Changing a minibinder against a bacterial class I glutamine amidotransferase

A phenylalanine on a loop of the target, a bacterial class I glutamine amidotransferase, lay in the middle of the site, with prolines and aspartates nearby. All structures and outcomes here were computed, so statements about binding reflect the predicted quality of an interface and were never tested by experiment.

Target sequence: MSQPNVWIIDHRDSFTWNLAELAAATGMAVPRVVPHDFPGLEDAVRKGEKVILSPGPGVVHDSCHRATFRLLRRLPPDIPVLGVCLGHQILGVHFGAALEQLPSPLHGARAQIRRCGPSPLFAGLPEEFTAGLYHSWRLSRESWPDELIVTAEDGRGHIQAIRHRTRPLYGIQFHPESILTPSGSLMMRNFLALSQE

Starting binder, 76 residues: QDYPFVDFRADGRRYRLYFEEYYNVAAIFDAEGDAQVVESMKPAGTGLYIVRAEIQGRPFVLLLDTKRLRVEILKQ

Modelled complex:
């Protein structure tokens, strides 16, 4: 049987193809990389397939990211989505989370991430793990939306992962495709193993 | 962003094929804007691509020429 597609929505990020290679290396899905504003993406994604929202430049509210918000509104609710870095922030903001800027941008910083809520994404991972950070913005806990659960944080309590309470939507601020994230392949396997009912 | 496209006919109906060569991705819509299924877009020479699709539920093999902006039906 042929493997299902995993659609990787590219926000014009240099790491998008590393994310595709990480997904391909699992042997569980065929990565299909597409630009975030290509027409008809919500029609192309079929049952049994999954979506990954790539990292990207800029700020969530930039007009160039409007197409990804539209995609999130139109995708069937049972399609699993993993948002990475910018994609995580778009997912959070889509459900009403606030965004805040870091005092200094991170350019390949190694950090310890601690699990703090249940997530199938972290099955088989230790309580704490190392991850690579490459971001200038993060989701704020201020006025936190009811639909989202924080599932991991850094040593200062800043949000590093989220999930939706009832839908198969997951966000991670760190980069699973980075050499600085040794557990990234297991996280990708866990995401791709999600069943759709 | 505006993507390049080619209009073509299949079985007397008009379709529009959008494409992006860097990603090897295509999308096909009928005149009402209803999406057709695109299975693949694969290089077949400089500016030439084989697009495999289902149009109105039937399999098609299309030759896309991005230089001349033409679509030829090779198989249906």
């Amino acid at each position: 049987m042929s493997q299902p597609n995993v659609w990787i929505i590219d926000h014009r990020d240099s790491f998008t193809w590393n994310l595709a290679e990480l997904a391909a290396a699992t042997g569980m899905a065929v990565p299909r990389v597409v630009p975030h504003d290509f027409p008809g993406l919500e029609d192309a994604v079929r049952k049994g397939e999954k979506v990954i929202l790539s990292p990207g430049p800029g700020v969530v509210h930039d007009s160039c990211h409007r197409a990804t918000f539209r995609l999130l509104r139109r995708l069937p609710p049972d399609i699993p989505v993993l948002g990475v870095c910018l994609g995580h922030q778009i997912l959070g903001v889509h459900f009403g989370a606030a965004l805040e800027q870091l005092p200094s941008p991170l350019h390949g910083a190694r950090a310890q991430i601690r699990r703090c809520g249940p997530s199938p994404l972290f099955a088989g991972l230790p309580e704490e793990f190392t991850a690579g950070l490459y971001h200038s913005w993060r989701l704020s806990r201020e006025s936190w939306p009811d639909e989202l659960i924080v599932t991991a944080e850094d040593g200062r309590g800043h949000i590093q992962a989220i999930r939706h309470r009832t839908r198969p939507l997951y966000g991670i601020q760190f980069h699973p495709e980075s050499i600085l994230t040794p557990s990234g392949s297991l996280m990708m396997r866990n995401f791709l193993a999600l069943s759709q009912e | 962003q505006d993507y390049p496209f080619v209009d073509f006919r299949a079985d007397g109906r008009r379709y529009r094929l959008y494409f992006e060569e860097y990603y090897n991705v295509a999308a096909i819509f009928d005149a009402e804007g209803d999406a057709q299924v695109v299975e693949s877009m694969k290089p077949a020479g400089t500016g030439l691509y084989i697009v495999r699709a289902e149009i109105q539920g039937r399999p098609f093999v299309l030759l896309l020429d991005t230089k001349r902006l033409r679509v030829e039906i090779l198989k249906q």

At the start, that phenylalanine, target F38, was surrounded by binder Y3, Y18, E20, V25 and A27. Binder loop residues Q1, Y3, Y22 and Y23 reached target R12, D37, W17 and D10, respectively. Each candidate was made from the best design so far and compared with it. Changes always refer to the binder.

1. Y18Q + Y23I was far inferior by the score and was discarded. Binder Y18, on strand 2, had rested against target F38 and P39, while binder Y23 had hydrogen-bonded to target D10 and covered V33, V34 and P35. With both aromatic rings gone, the binder could not be placed reliably, and the loss could not be assigned to either change.

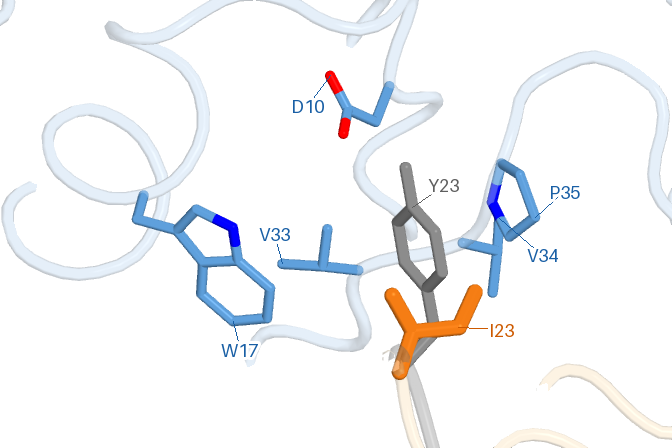
Y23I, with the variant laid onto the earlier design's pose, showing the old side chain in gray, the new one in orange and target D10, W17, V33, V34 and P35 in blue. These views use one predicted model apiece and draw its polar contacts as dashes; only those that persist from model to model count as bonds in the text.

2. Q1M + F19Y left predicted affinity about level and was not kept. Methionine at the binder's N-terminus lacked the polar amide of Q1 and lost its hydrogen bond to target R12, but the backbone bond to target D37 survived. Binder position 19, on strand 2, only grazed target F38 with either ring.

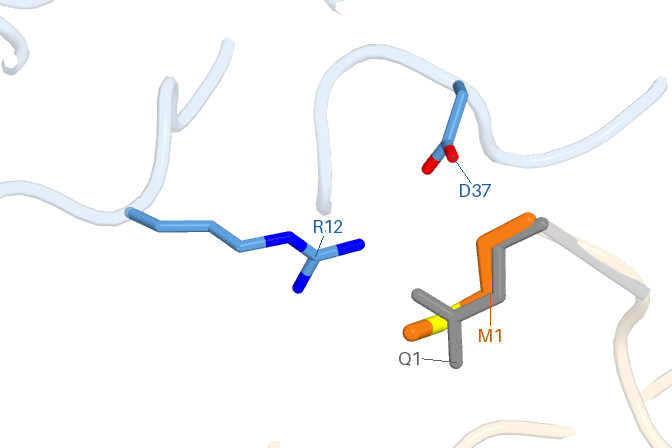
Q1M beside target R12 and D37.

3. With R9E + F19Y, predicted affinity rose, and this became the best design so far. Binder position 9, on strand 1, made no lasting contact with the target at either charge, and Y19 remained at the fringe of target F38. The contacts did not explain the gain.

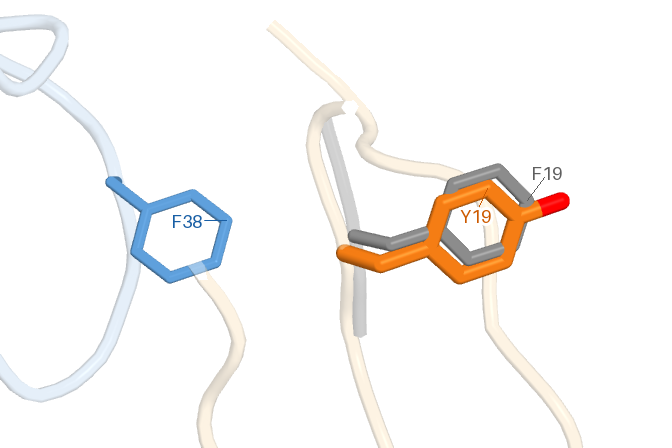
F19Y near target F38.

4. E20A + E39D was superior by the score, and both changes were carried forward. On binder strand 2, alanine still touched target F38, as glutamate had. A methyl group may have suited that nonpolar ring better than a carboxylate, which is costly to shield from water. Binder position 39, on strand 5, merely traded a faint contact with target R32 for one with R46, but its share of the gain was not separated.

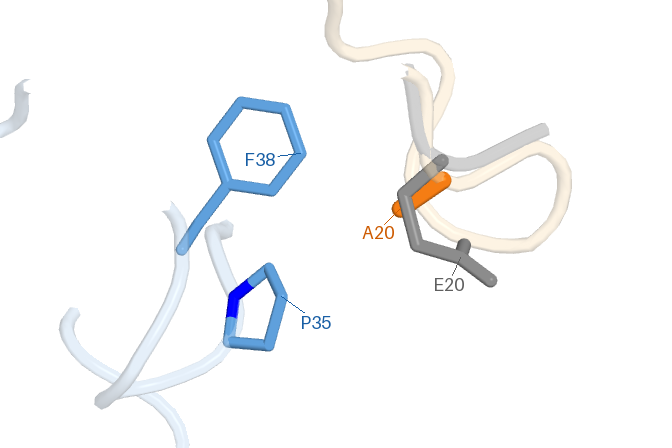
E20A with target P35 and F38.

5. Predicted affinity fell with A20G + V37T, and the pair was dropped. Without its methyl group, binder position 20 hardly reached target F38, and glycine also tends to destabilize a strand. Binder T37, on strand 4, formed a hydrogen bond to target R46, which valine had only brushed. That new bond was not enough to make the pair favorable.

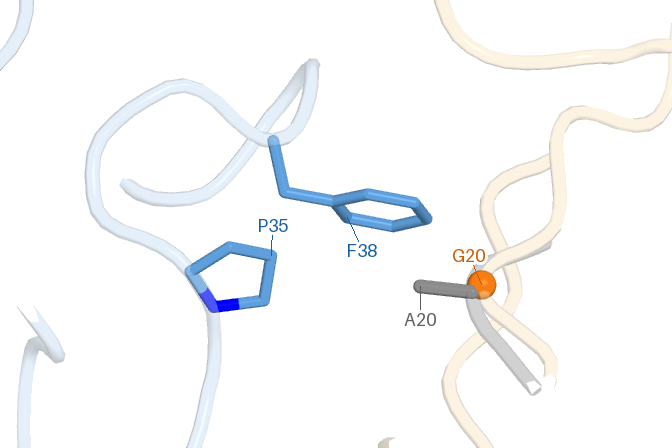
A20G with target P35 and F38.

6. A26N + A27I proved inferior by the score and was set aside. Both positions lay on binder strand 3, where residue 26 stayed marginal to target F38. Binder I27 kept alanine's contact with F38 and extended to target L41 and A44, while binder A20 picked up target P35. The added contact brought no net benefit, perhaps because isoleucine crowded the phenylalanine or because asparagine suited the strand poorly.

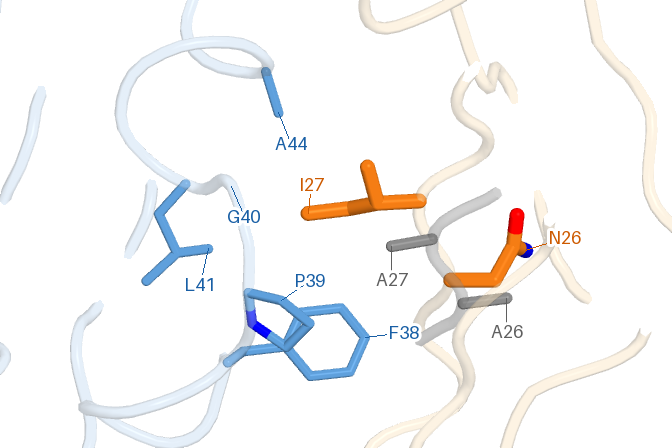
A27I and A26N with target F38, P39, G40, L41 and A44.

7. Y23M alone made predicted affinity fall sharply and was rejected. No dependable binding arrangement emerged. Methionine is hydrophobic, but it had neither a flat ring to lay across target V33, V34 and P35 nor a hydroxyl for target D10. This single change showed that the design depended on binder Y23, although it did not reveal which feature mattered more.

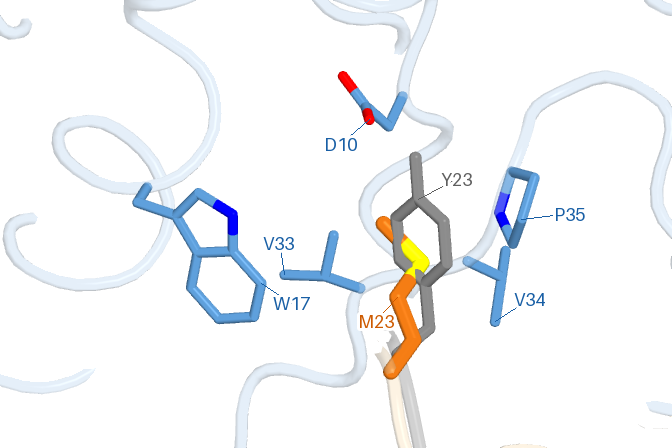
Y23M with target D10, W17, V33, V34 and P35.

8. For Y3F + A27M, predicted affinity fell, so neither change was retained. Binder F3 still lay against target P35, D37, F38 and P39, but without the hydroxyl it could not hydrogen-bond to D37. Binder M27 reached beyond target F38 to W7 and A44, and binder F29 lost touch with target P39. The missing bond, the extra bulk or both could have been responsible.

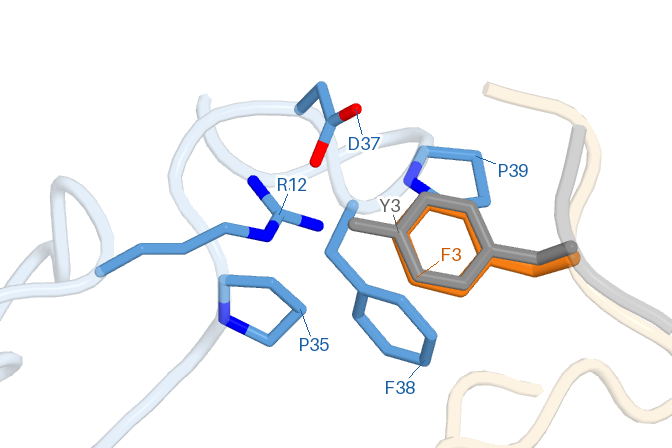
Y3F with target R12, P35, D37, F38 and P39.

9. Q1M + A26V was about even by the score, and the best design so far stood. Binder M1 again gave up the bond to target R12 and held the backbone bond to target D37, while binder V26 skimmed target F38 as alanine had. Together with candidate 2, this suggested that the Q1 side chain contributed little.

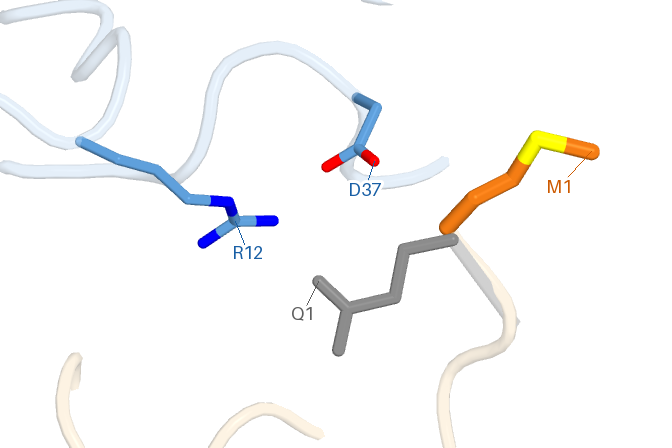
Q1M next to target R12 and D37.

10. Y3A brought a large fall in predicted affinity and was discarded. Of the target patch that tyrosine had covered, alanine reached only P39, and the hydrogen bond to target D37 vanished. Binder Q1 also lost its bonds to target R12 and D37, and binder F29 came away from target P39, although binder A20 gained target P35. The tyrosine seemed to hold the whole N-terminal loop against the target.

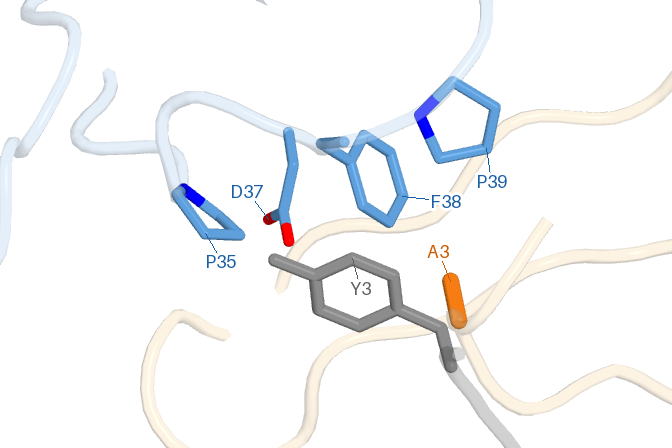
Y3A with target P35, D37, F38 and P39.

11. By the score, Y22E + Y23Q was far inferior, and it went no further. In the best design so far, binder Y22 both leaned on and hydrogen-bonded to target W17, whereas glutamate made no stable contact. Binder Q23 retained target P35 but lost D10, V33 and V34. Polar groups alone apparently could not stand in for this pair of rings.

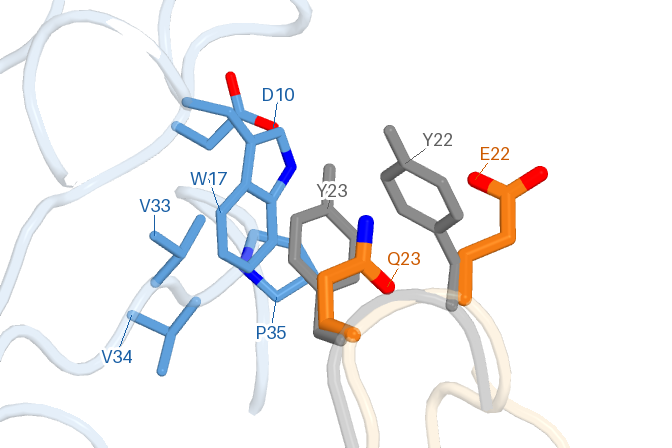
Y23Q and Y22E with target D10, W17, V33, V34 and P35.

12. Predicted affinity fell steeply with Y18K + A27I, which was not adopted. Binder K18 still met target P39, and binder I27 again added target L41 and A44 to its contact with F38. Elsewhere, binder A20 gained target P35, but binder Y22 lost target W17 altogether and binder F29 lost target P39. These scattered effects suggested that the binder had shifted, though neither change was tested alone.

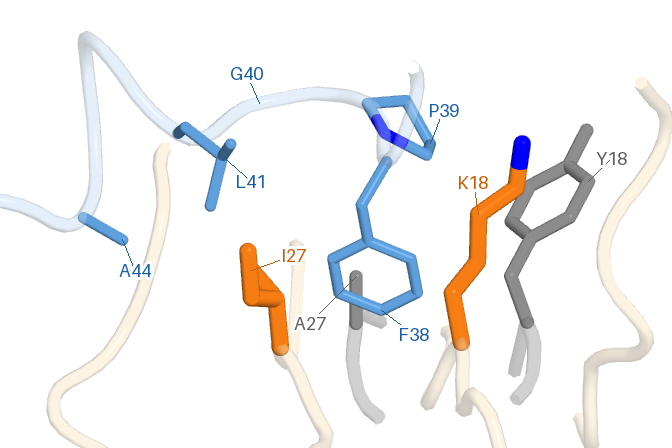
A27I and Y18K with target F38, P39, G40, L41 and A44.

13. Y22L + Y23R was far inferior by the score and was dropped. In principle, leucine could have offered target W17 a hydrophobic partner and arginine could have paired with target D10, yet the prediction settled on no trustworthy complex. Since replacing binder Y23 alone had already been enough to do that, the result said little about position 22.

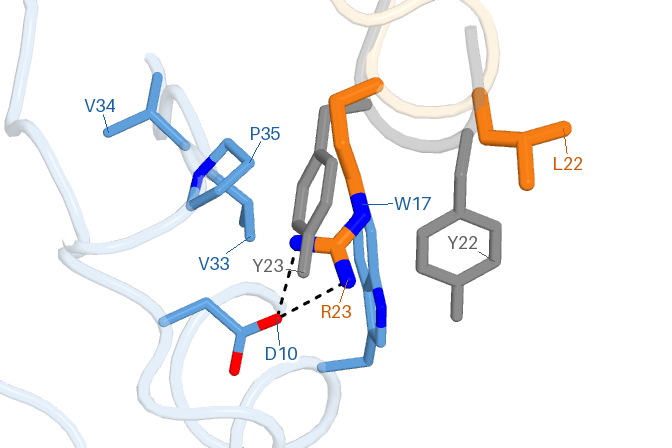
Y23R and Y22L with target D10, W17, V33, V34 and P35.

14. With Y3V + F29Y, predicted affinity fell a long way, and the candidate was rejected. The binder's position on the target became uncertain. Valine was probably too short to span target P35, D37, F38 and P39, in keeping with the alanine result. Any effect of the hydroxyl added at binder position 29, on strand 3 beside target P39 and G40, could not be separated.

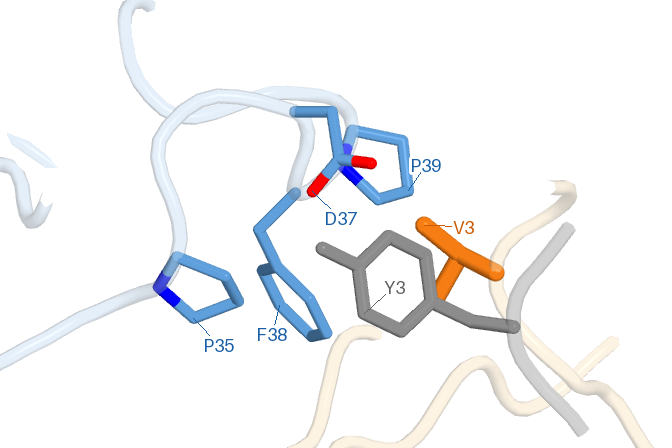
Y3V with target P35, D37, F38 and P39.

15. V25I made no clear difference to predicted affinity, so valine stayed. On binder strand 3, both side chains contacted target V34 and F38. Both are hydrophobic, β-branched and at home in a strand, and the extra carbon seemed to be accommodated without benefit.

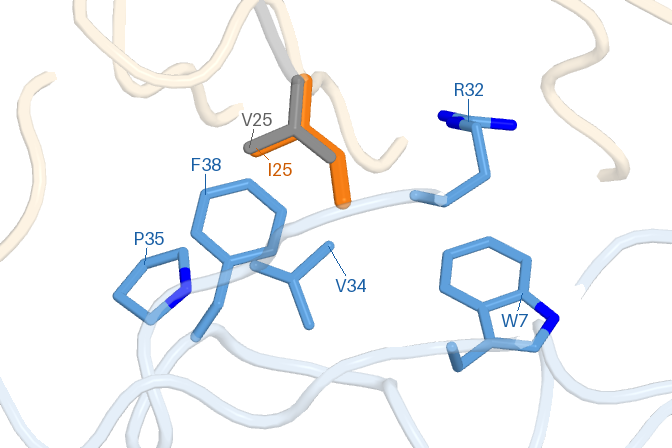
V25I with target W7, R32, V34, P35 and F38.

16. Y3R came out far inferior by the score and was not kept. Binder R3 formed a salt bridge with target D37 and still lay along P35, F38 and P39, but it brought a positive charge close to target R12. Binder Q1 lost both its hydrogen bonds, while binder A20 gained target P35. Repulsion and the loss of the ring probably outweighed the salt bridge.

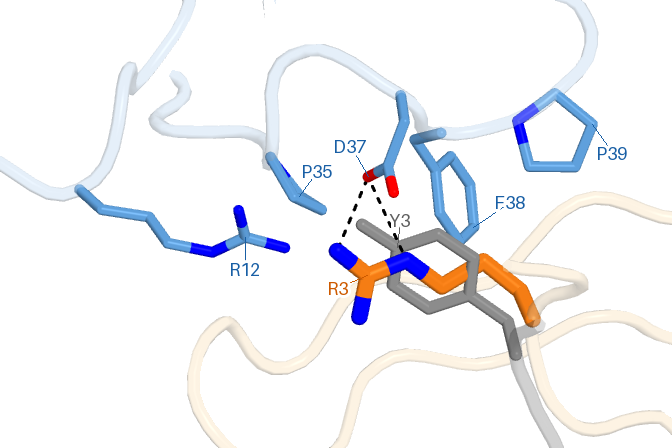
Y3R with target R12, P35, D37, F38 and P39.

17. F29Q raised predicted affinity and became the best design so far. Binder F29 had sat against target P39 and G40, whereas glutamine made no persistent contact. On strand 4, binder A35 moved from target D43 to P39 and binder V37 gained target W7 and A44, while binder V25 lost target V34. Removing the ring may have let strand 4 settle more closely against the target.

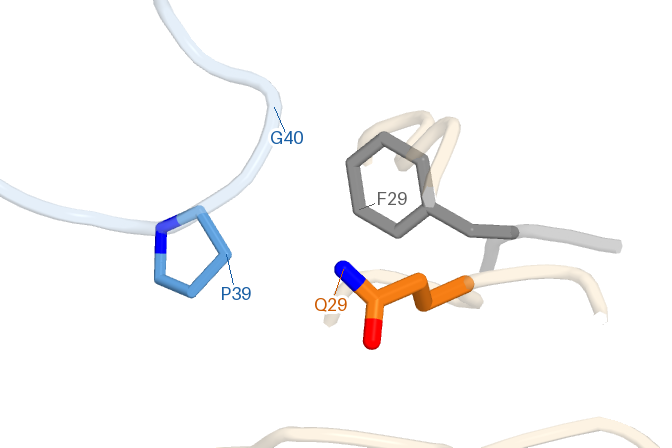
F29Q beside target P39 and G40.

Candidate 17 was the best overall, carrying R9E + F19Y + E20A + F29Q + E39D. It was far superior to the starting design by the score, and its interface was predicted with confidence.

Final binder: QDYPFVDFEADGRRYRLYYAEYYNVAAIQDAEGDAQVVDSMKPAGTGLYIVRAEIQGRPFVLLLDTKRLRVEILKQ

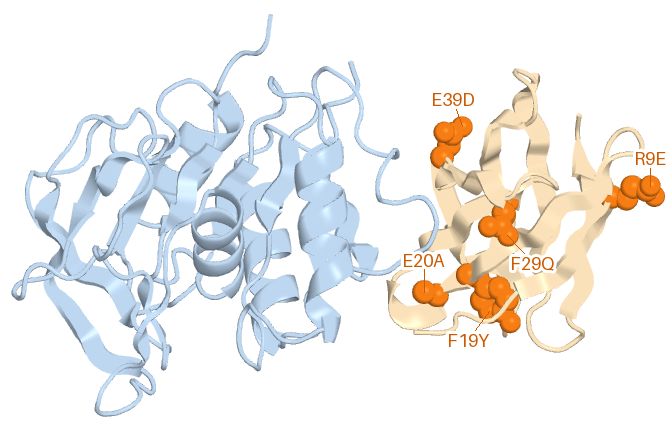
The whole final complex, with the target in pale blue, the binder in pale orange and the side chains that differ from the start as orange spheres.

The predictions favored a binder anchored by two loop tyrosines, each combining a broad ring with a hydrogen bond to an aspartate. Binder Y3 covered target P35, F38 and P39 and bonded to D37, while binder Y23 covered target V33, V34 and P35 and bonded to D10. Every candidate that replaced either was inferior by the score. Binder Y22 at target W17 and binder Y18 at target P39 also looked worth keeping, although they were only ever changed in pairs.

Around target F38, the predictions leaned toward compact nonpolar side chains: alanine at binder positions 20 and 27, and valine or isoleucine at 25. The evidence for both alanines came from paired changes. At binder position 29 they preferred glutamine to phenylalanine, with binder A35 and V37 supplying nearby contact, and positions 1 and 26 appeared more forgiving. They argued against losing either anchoring ring or placing a positive charge near target R12, and more tentatively against glycine at binder position 20 or extra bulk at 27.